# Side-chain replacements in a nanobody against the chromophore lyase CpcS/CpeS 1

An arginine lying between charged and nonpolar side chains distinguishes the site examined here on chromophore lyase CpcS/CpeS 1 from Paulinella chromatophora. The binder was a nanobody (VHH). All structures and effects on binding were computed rather than measured.

Target sequence: MYGYPVTTVFPPVSIEDFLSLSIGHWISLRSQFKCSSIDDNWHSSERGDIKLALGPSDNSNTRNLAISMGSQYAMKLEFFLDGRLQSENCIIGTWQIWPDGSLELSYHDANGNEQCERIWFMKTNLRLRSTVAFNQDGTLRQASFCSEIRRVTKHKL

Starting nanobody sequence: EVQLVESGGGVVQPGGSLRLSCAASGFTFRRYDMSWVRQAPGKGPEWVSYISSDGSEKRYADSVKGRFTISRDNSKNTLYLQMNSLRPEDTALYYCAKPWHYFGSMLYDLSSQGTLVTVSS

Numbering is sequential along each chain and follows no antibody scheme. In the starting model, that arginine, target R129, formed a hydrogen bond with binder Y102, as did target R127 and E148. In the same long binder loop, W100 lay across target S28, R30, E46, R47, G48, I50 and M69, while F103 sat among target L65, I67, L77, L105 and I119. Each step modified the best design so far, called the working design.

## Step 1: R31→M, W100→Y and H101→P

The R31→M, W100→Y and H101→P form of the binder was predicted to grip the target about as tightly as the working design. Binder Y100 covered much of the tryptophan's surface and added hydrogen bonding to target S28. Binder P101 rested against target R30 without the former backbone hydrogen bond, and M31 settled onto target N41 and S44. Gains and losses may have balanced, and the replacements were not kept.

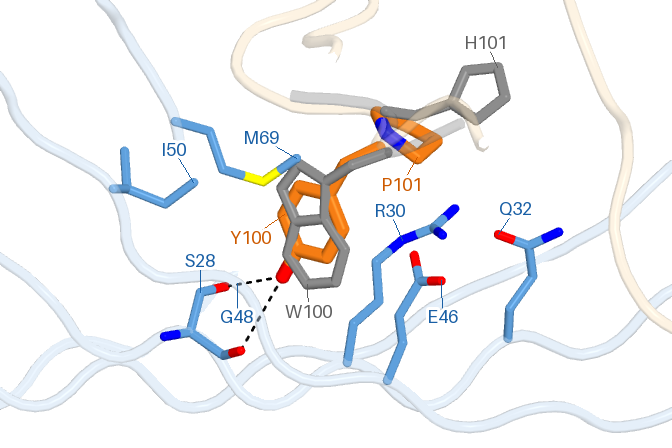
W100→Y and H101→P near target S28, R30, E46 and I50, with old side chains gray, new ones orange and target residues blue. Dashes in these pictures mark polar contacts in a single prediction; some don't hold up in repeat predictions, and the text doesn't count them.

## Step 2: W100→D

Versus the working design, the W100→D variant was predicted to be the weaker binder and was discarded. It could not be placed reliably, so its contacts were unknown. Aspartate probably covers target I50 and M69 poorly compared with an indole ring, and it would bring a negative charge near target E46.

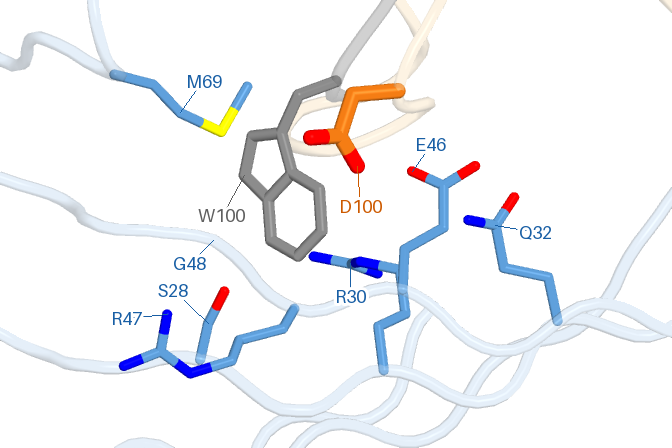
W100→D with target S28, R30, E46 and M69.

## Step 3: W100→Y and F103→G

W100→Y with F103→G was about equivalent to the working design in predicted binding and was not adopted. Binder Y100 again formed a hydrogen bond with target S28, whereas G103 only grazed the nonpolar pocket that phenylalanine had occupied. New hydrogen bonds from binder Y50 to target R141 and binder S53 to target K34 may have compensated, or the ring may have contributed less than its contacts suggested.

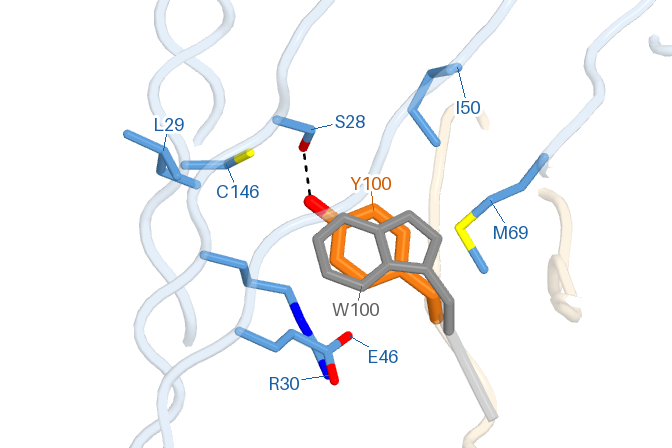
W100→Y with target S28, R30, E46 and I50.

## Step 4: W100→H and Y102→F

The W100→H and Y102→F form was predicted to hold the target far less tightly than the working design and was dropped. No dependable arrangement of the complex emerged. Phenylalanine lacks the hydroxyl that suited binder Y102 to its charged surroundings, and histidine is smaller and more polar than tryptophan. Either change could have been responsible.

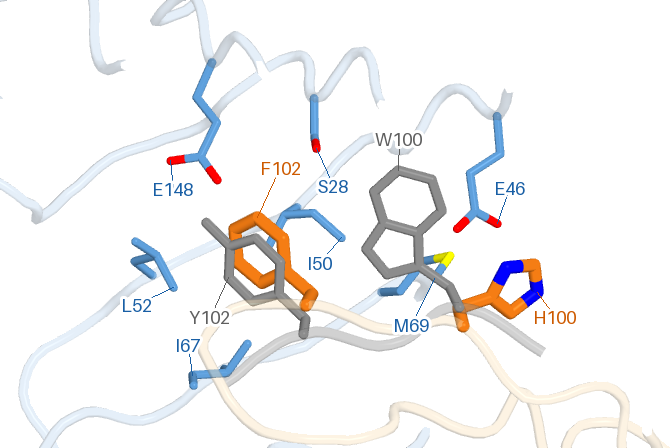
W100→H and Y102→F with target E46, I50, I67 and E148.

## Step 5: R30→N and F103→Y

Against the working design, the R30→N and F103→Y variant was expected to be an equally good binder. Binder N30 gave up the salt bridge to target D40 but bonded to target N41 through its backbone. Binder Y103 retained most of the pocket contacts and reached target R129, suggesting room for a hydroxyl. Neither replacement was carried forward.

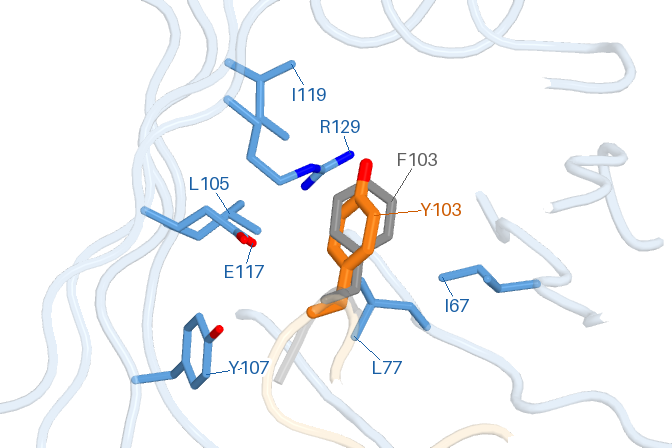
F103→Y among target I67, L77, L105, I119 and R129.

## Step 6: W100→Y

W100→Y alone was computed to be roughly equivalent to the working design, which stayed unchanged. The tyrosine lay against target R30, E46, G48, I50 and M69 and formed a hydrogen bond with S28, while contact with R47 lapsed. This patch appeared to accept another large aromatic ring, with no net benefit from the added hydrogen bond.

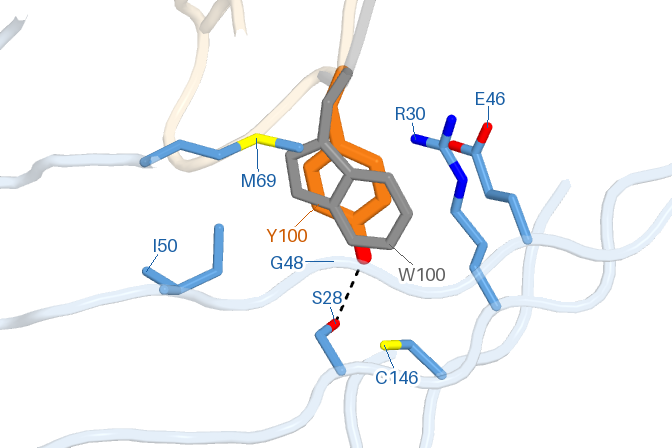
W100→Y beside target S28, R30, G48 and M69.

## Step 7: D54→A

The D54→A form probably gripped the target less tightly than the working design in the model, and it was set aside. Binder D54 had only brushed target N41, and A54 was similarly marginal near target D39. Elsewhere, binder Y32 lost its packing against target S44, S45 and E46. The contacts at position 54 did not explain the result.

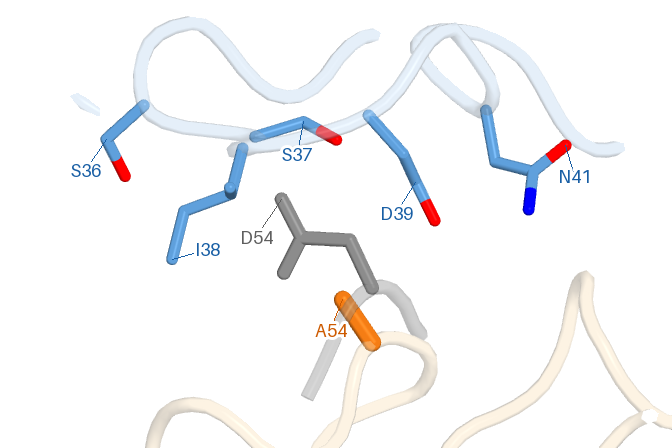
D54→A near target I38, D39 and N41.

## Step 8: Y32→S, S53→D and W100→F

Versus the working design, the Y32→S, S53→D and W100→F variant was predicted to be the stronger binder, and it became the new working design. Binder D53 formed a salt bridge with target K34, which serine had scarcely reached, and F100 preserved most of the tryptophan's footprint. Binder S32 lost the tyrosine's hold on target S44, S45 and E46, and the bridge from binder K98 to target E46 opened. The new charge pair was a plausible contributor, but none of these replacements was tested alone.

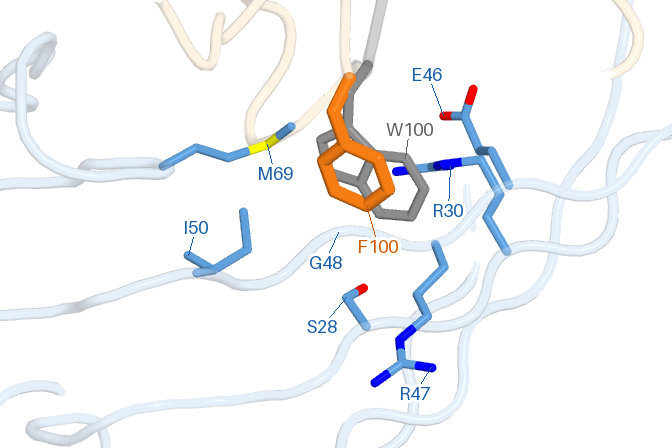
W100→F against target S28, E46, R47, I50 and M69.

## Step 9: F100→Y and F103→G

F100→Y with F103→G gave weaker predicted binding than the working design and was rejected. Binder Y100 gained a hydrogen bond to target S28, while G103 gave up close packing in the pocket around target L77 and L105. The same pair of residues had been neutral in step 3, so their effect seemed to depend on the rest of the binder or on the ring that tyrosine displaced.

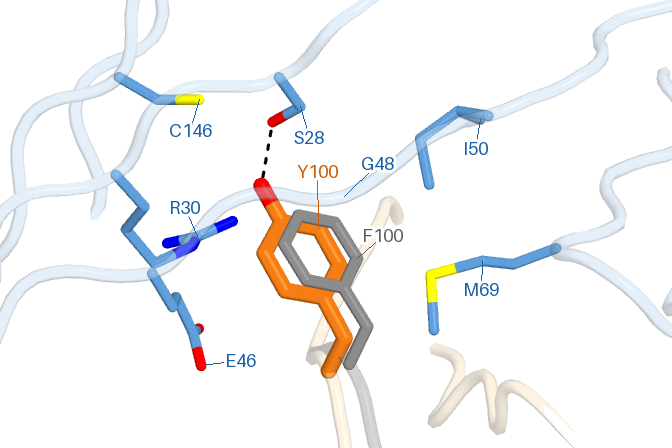
F100→Y with target S28, R30, E46 and I50.

## Step 10: F103→P

The F103→P form was predicted to grip the target less tightly than the working design and was not kept. Proline met target L105, E117, I119 and R129 but no longer L65, I67 or L77. Hydrogen bonds from the binder H101 backbone to target R30 and from binder Y102 to target R129 also disappeared. Proline's constrained backbone may have shifted these neighbors.

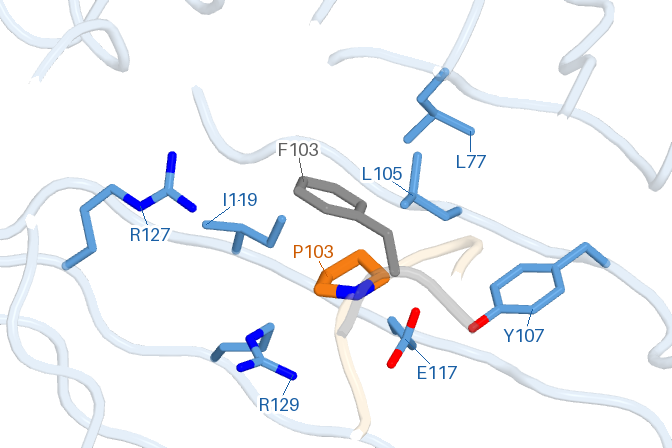
F103→P among target L105, E117, I119 and R129.

## Step 11: H101→P

Compared with the working design, the H101→P variant was modelled as an equally good binder and was not adopted. The backbone hydrogen bond to target R30 gave way to packing by the proline, and binder F100 also came against that arginine. The histidine side chain thus appeared dispensable.

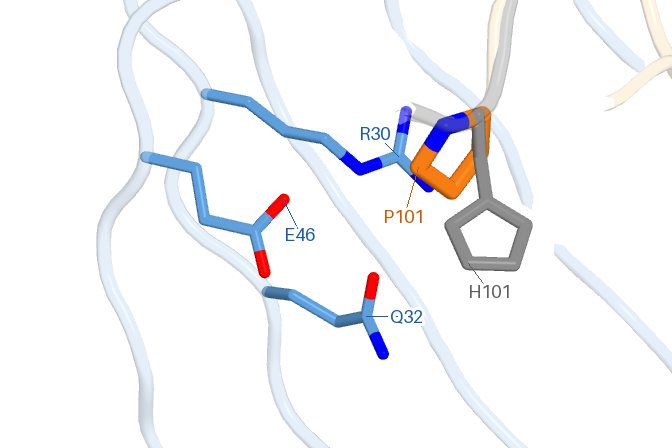
H101→P beside target R30, Q32 and E46.

## Step 12: S105→V

S105→V was slightly stronger than the working design in predicted binding and was carried forward. Both side chains lay against target M75, but valine's methyl groups probably suit methionine better than a hydroxyl does. Binder Y50 and R59 also gained contact with target N111, and the salt bridge from binder K98 to target E46 returned, so the small gain need not have been local.

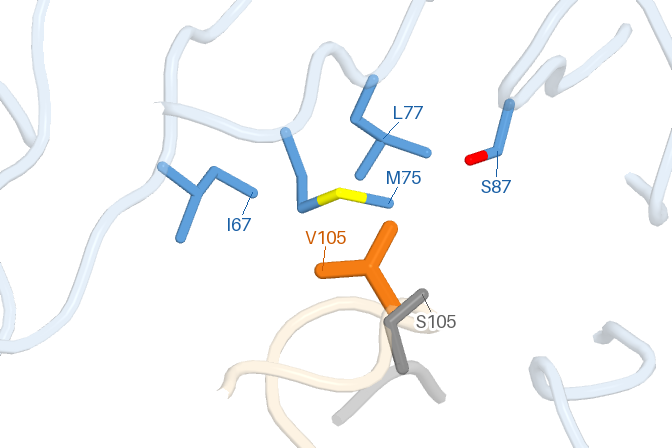
S105→V with target I67, M75, L77 and S87.

## Step 13: Y102→K, G104→V and D109→Y

The Y102→K, G104→V and D109→Y form was expected to hold the target far less tightly than the working design and was discarded. Its placement was too uncertain to assign contacts. Lysine would put a positive charge where binder Y102 had bonded to target R127 and R129. Binder G104 and D109 had made only glancing contacts, although added bulk at either could also have hurt.

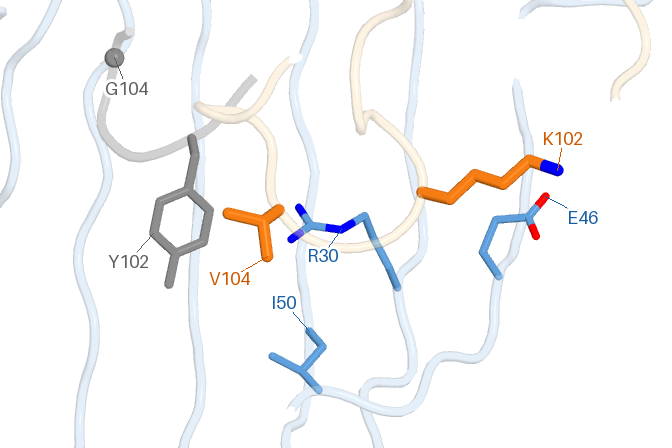
Y102→K and G104→V near target R30, E46 and I50, with the old binder superimposed on the new pose.

## Step 14: H101→P and V105→P

Versus the working design, the H101→P and V105→P variant was predicted to be the weaker binder and was dropped. The prolines stayed in contact with target R30 and M75, respectively, but binder E57 lost its salt bridge to target R141, and binder R59 came close to that like charge. Since H101→P had been neutral in step 11, V105→P or the combination was the likelier cause.

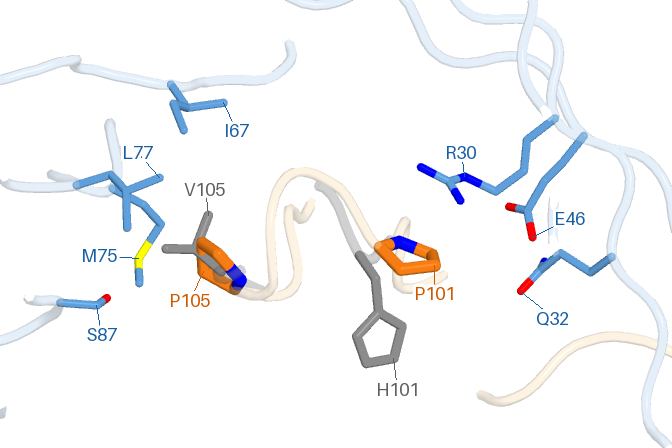
H101→P and V105→P with target R30, E46, I67 and M75.

## Step 15: F100→H and Y102→V

F100→H with Y102→V was computed to bind far more weakly than the working design and was rejected. The model settled on no trustworthy pose. Valine presumably could not reproduce the tyrosine's reach from target I50, L52 and I67 to the charged cluster, while histidine offered a more polar face to target M69. Their effects could not be separated.

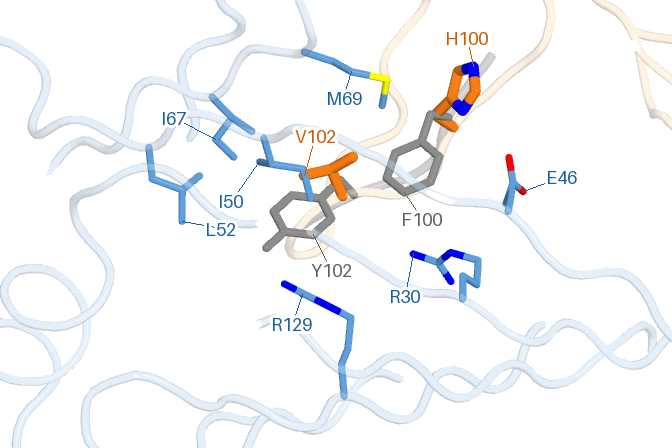
F100→H and Y102→V with target I50, I67, M69 and R129.

## Step 16: H101→W, Y102→H and L107→I

The H101→W, Y102→H and L107→I form was predicted to grip the target far less tightly than the working design and was not retained. Its binding geometry remained unresolved. Histidine may be too short to make the hydrogen bonds of binder Y102. The bulky W101, or reshaping of binder L107 where it had rested on target I67, M69 and M75, could also have contributed.

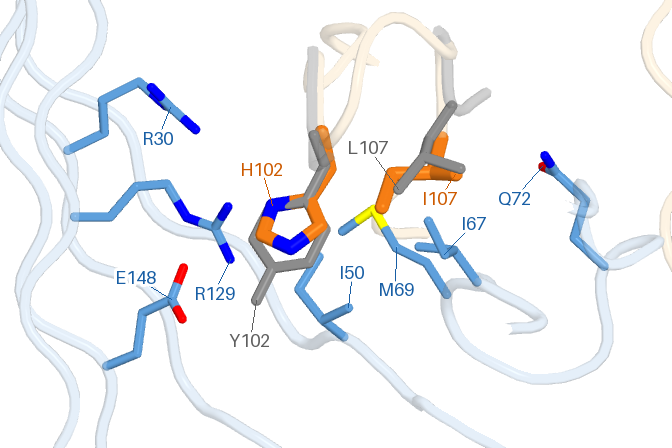
Y102→H and L107→I with target I67, M69, R129 and E148.

## Step 17: Y102→D

Against the working design, the Y102→D variant was predicted to be a far weaker binder and was discarded. Aspartate formed a salt bridge with target R129 but sat near the negative charge of target E148. It also lacked the tyrosine's packing against target I50, L52 and I67 and its hydrogen bonds to R127 and E148. This single replacement suggested that charge pairing cannot substitute for a ring tipped with a hydroxyl, consistent with every other variant lacking Y102.

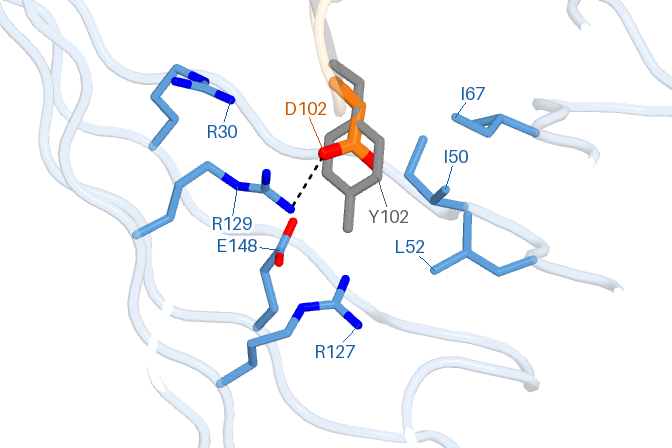
Y102→D among target I50, I67, R127, R129 and E148.

## Step 18: S52→N and F103→G

S52→N with F103→G was stronger than the working design in predicted binding, and both replacements were kept. Neither serine nor asparagine at binder position 52 touched the target consistently, and G103 only skimmed the pocket vacated by phenylalanine. Binder V105 gained contact with target I67, and binder L107 with target S68. Glycine may have let the loop resettle, but given steps 3 and 9, any benefit would depend on context. The contacts did not clearly explain the gain.

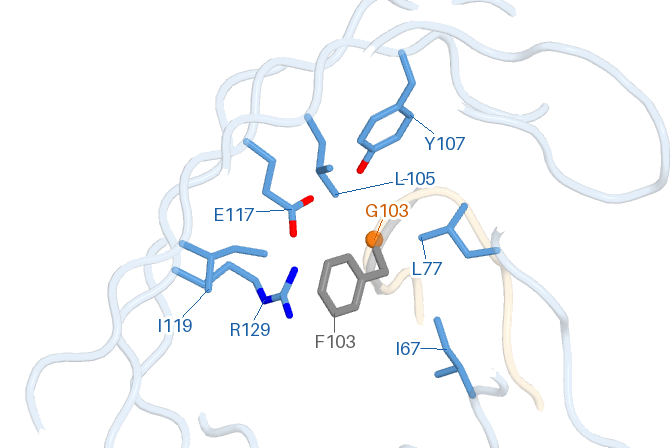
F103→G with target L77, L105, Y107, E117 and R129.

## The retained replacements

The best design came from step 18 and carried Y32→S, S52→N, S53→D, W100→F, F103→G and S105→V. It was predicted to bind far better than the starting nanobody, with moderate confidence in the modelled interface.

Final nanobody sequence: EVQLVESGGGVVQPGGSLRLSCAASGFTFRRSDMSWVRQAPGKGPEWVSYINDDGSEKRYADSVKGRFTISRDNSKNTLYLQMNSLRPEDTALYYCAKPFHYGGVMLYDLSSQGTLVTVSS

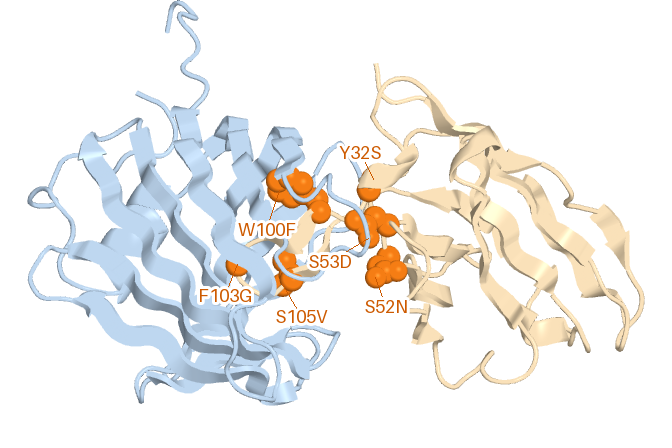
The final complex, with the target pale blue, the binder pale orange and side chains that differ from the start as orange spheres.

## What the predictions favor

Above all, the predictions favor tyrosine at binder position 102, packed against target I50 and I67 and hydrogen-bonded to R127, R129 and E148. Position 100 suits a large aromatic ring over target E46, I50 and M69, with phenylalanine in the best design. Valine is slightly preferred to serine at 105, where it shares a nonpolar surface around target I67 and M75 with binder L107. Around this core, the final model pairs binder R30, D33, E57 and K98 with the opposite charges of target D39, K34, R141 and E46, respectively, although these bridges were not tested individually.

The predictions argue against replacing Y102, against aspartate at 100 and against proline at 103. Less certainly, they disfavor histidine at 100, proline at 105 and alanine at 54. Position 101 tolerates proline, and position 103, despite facing a nonpolar pocket, can do without a ring in some sequence contexts.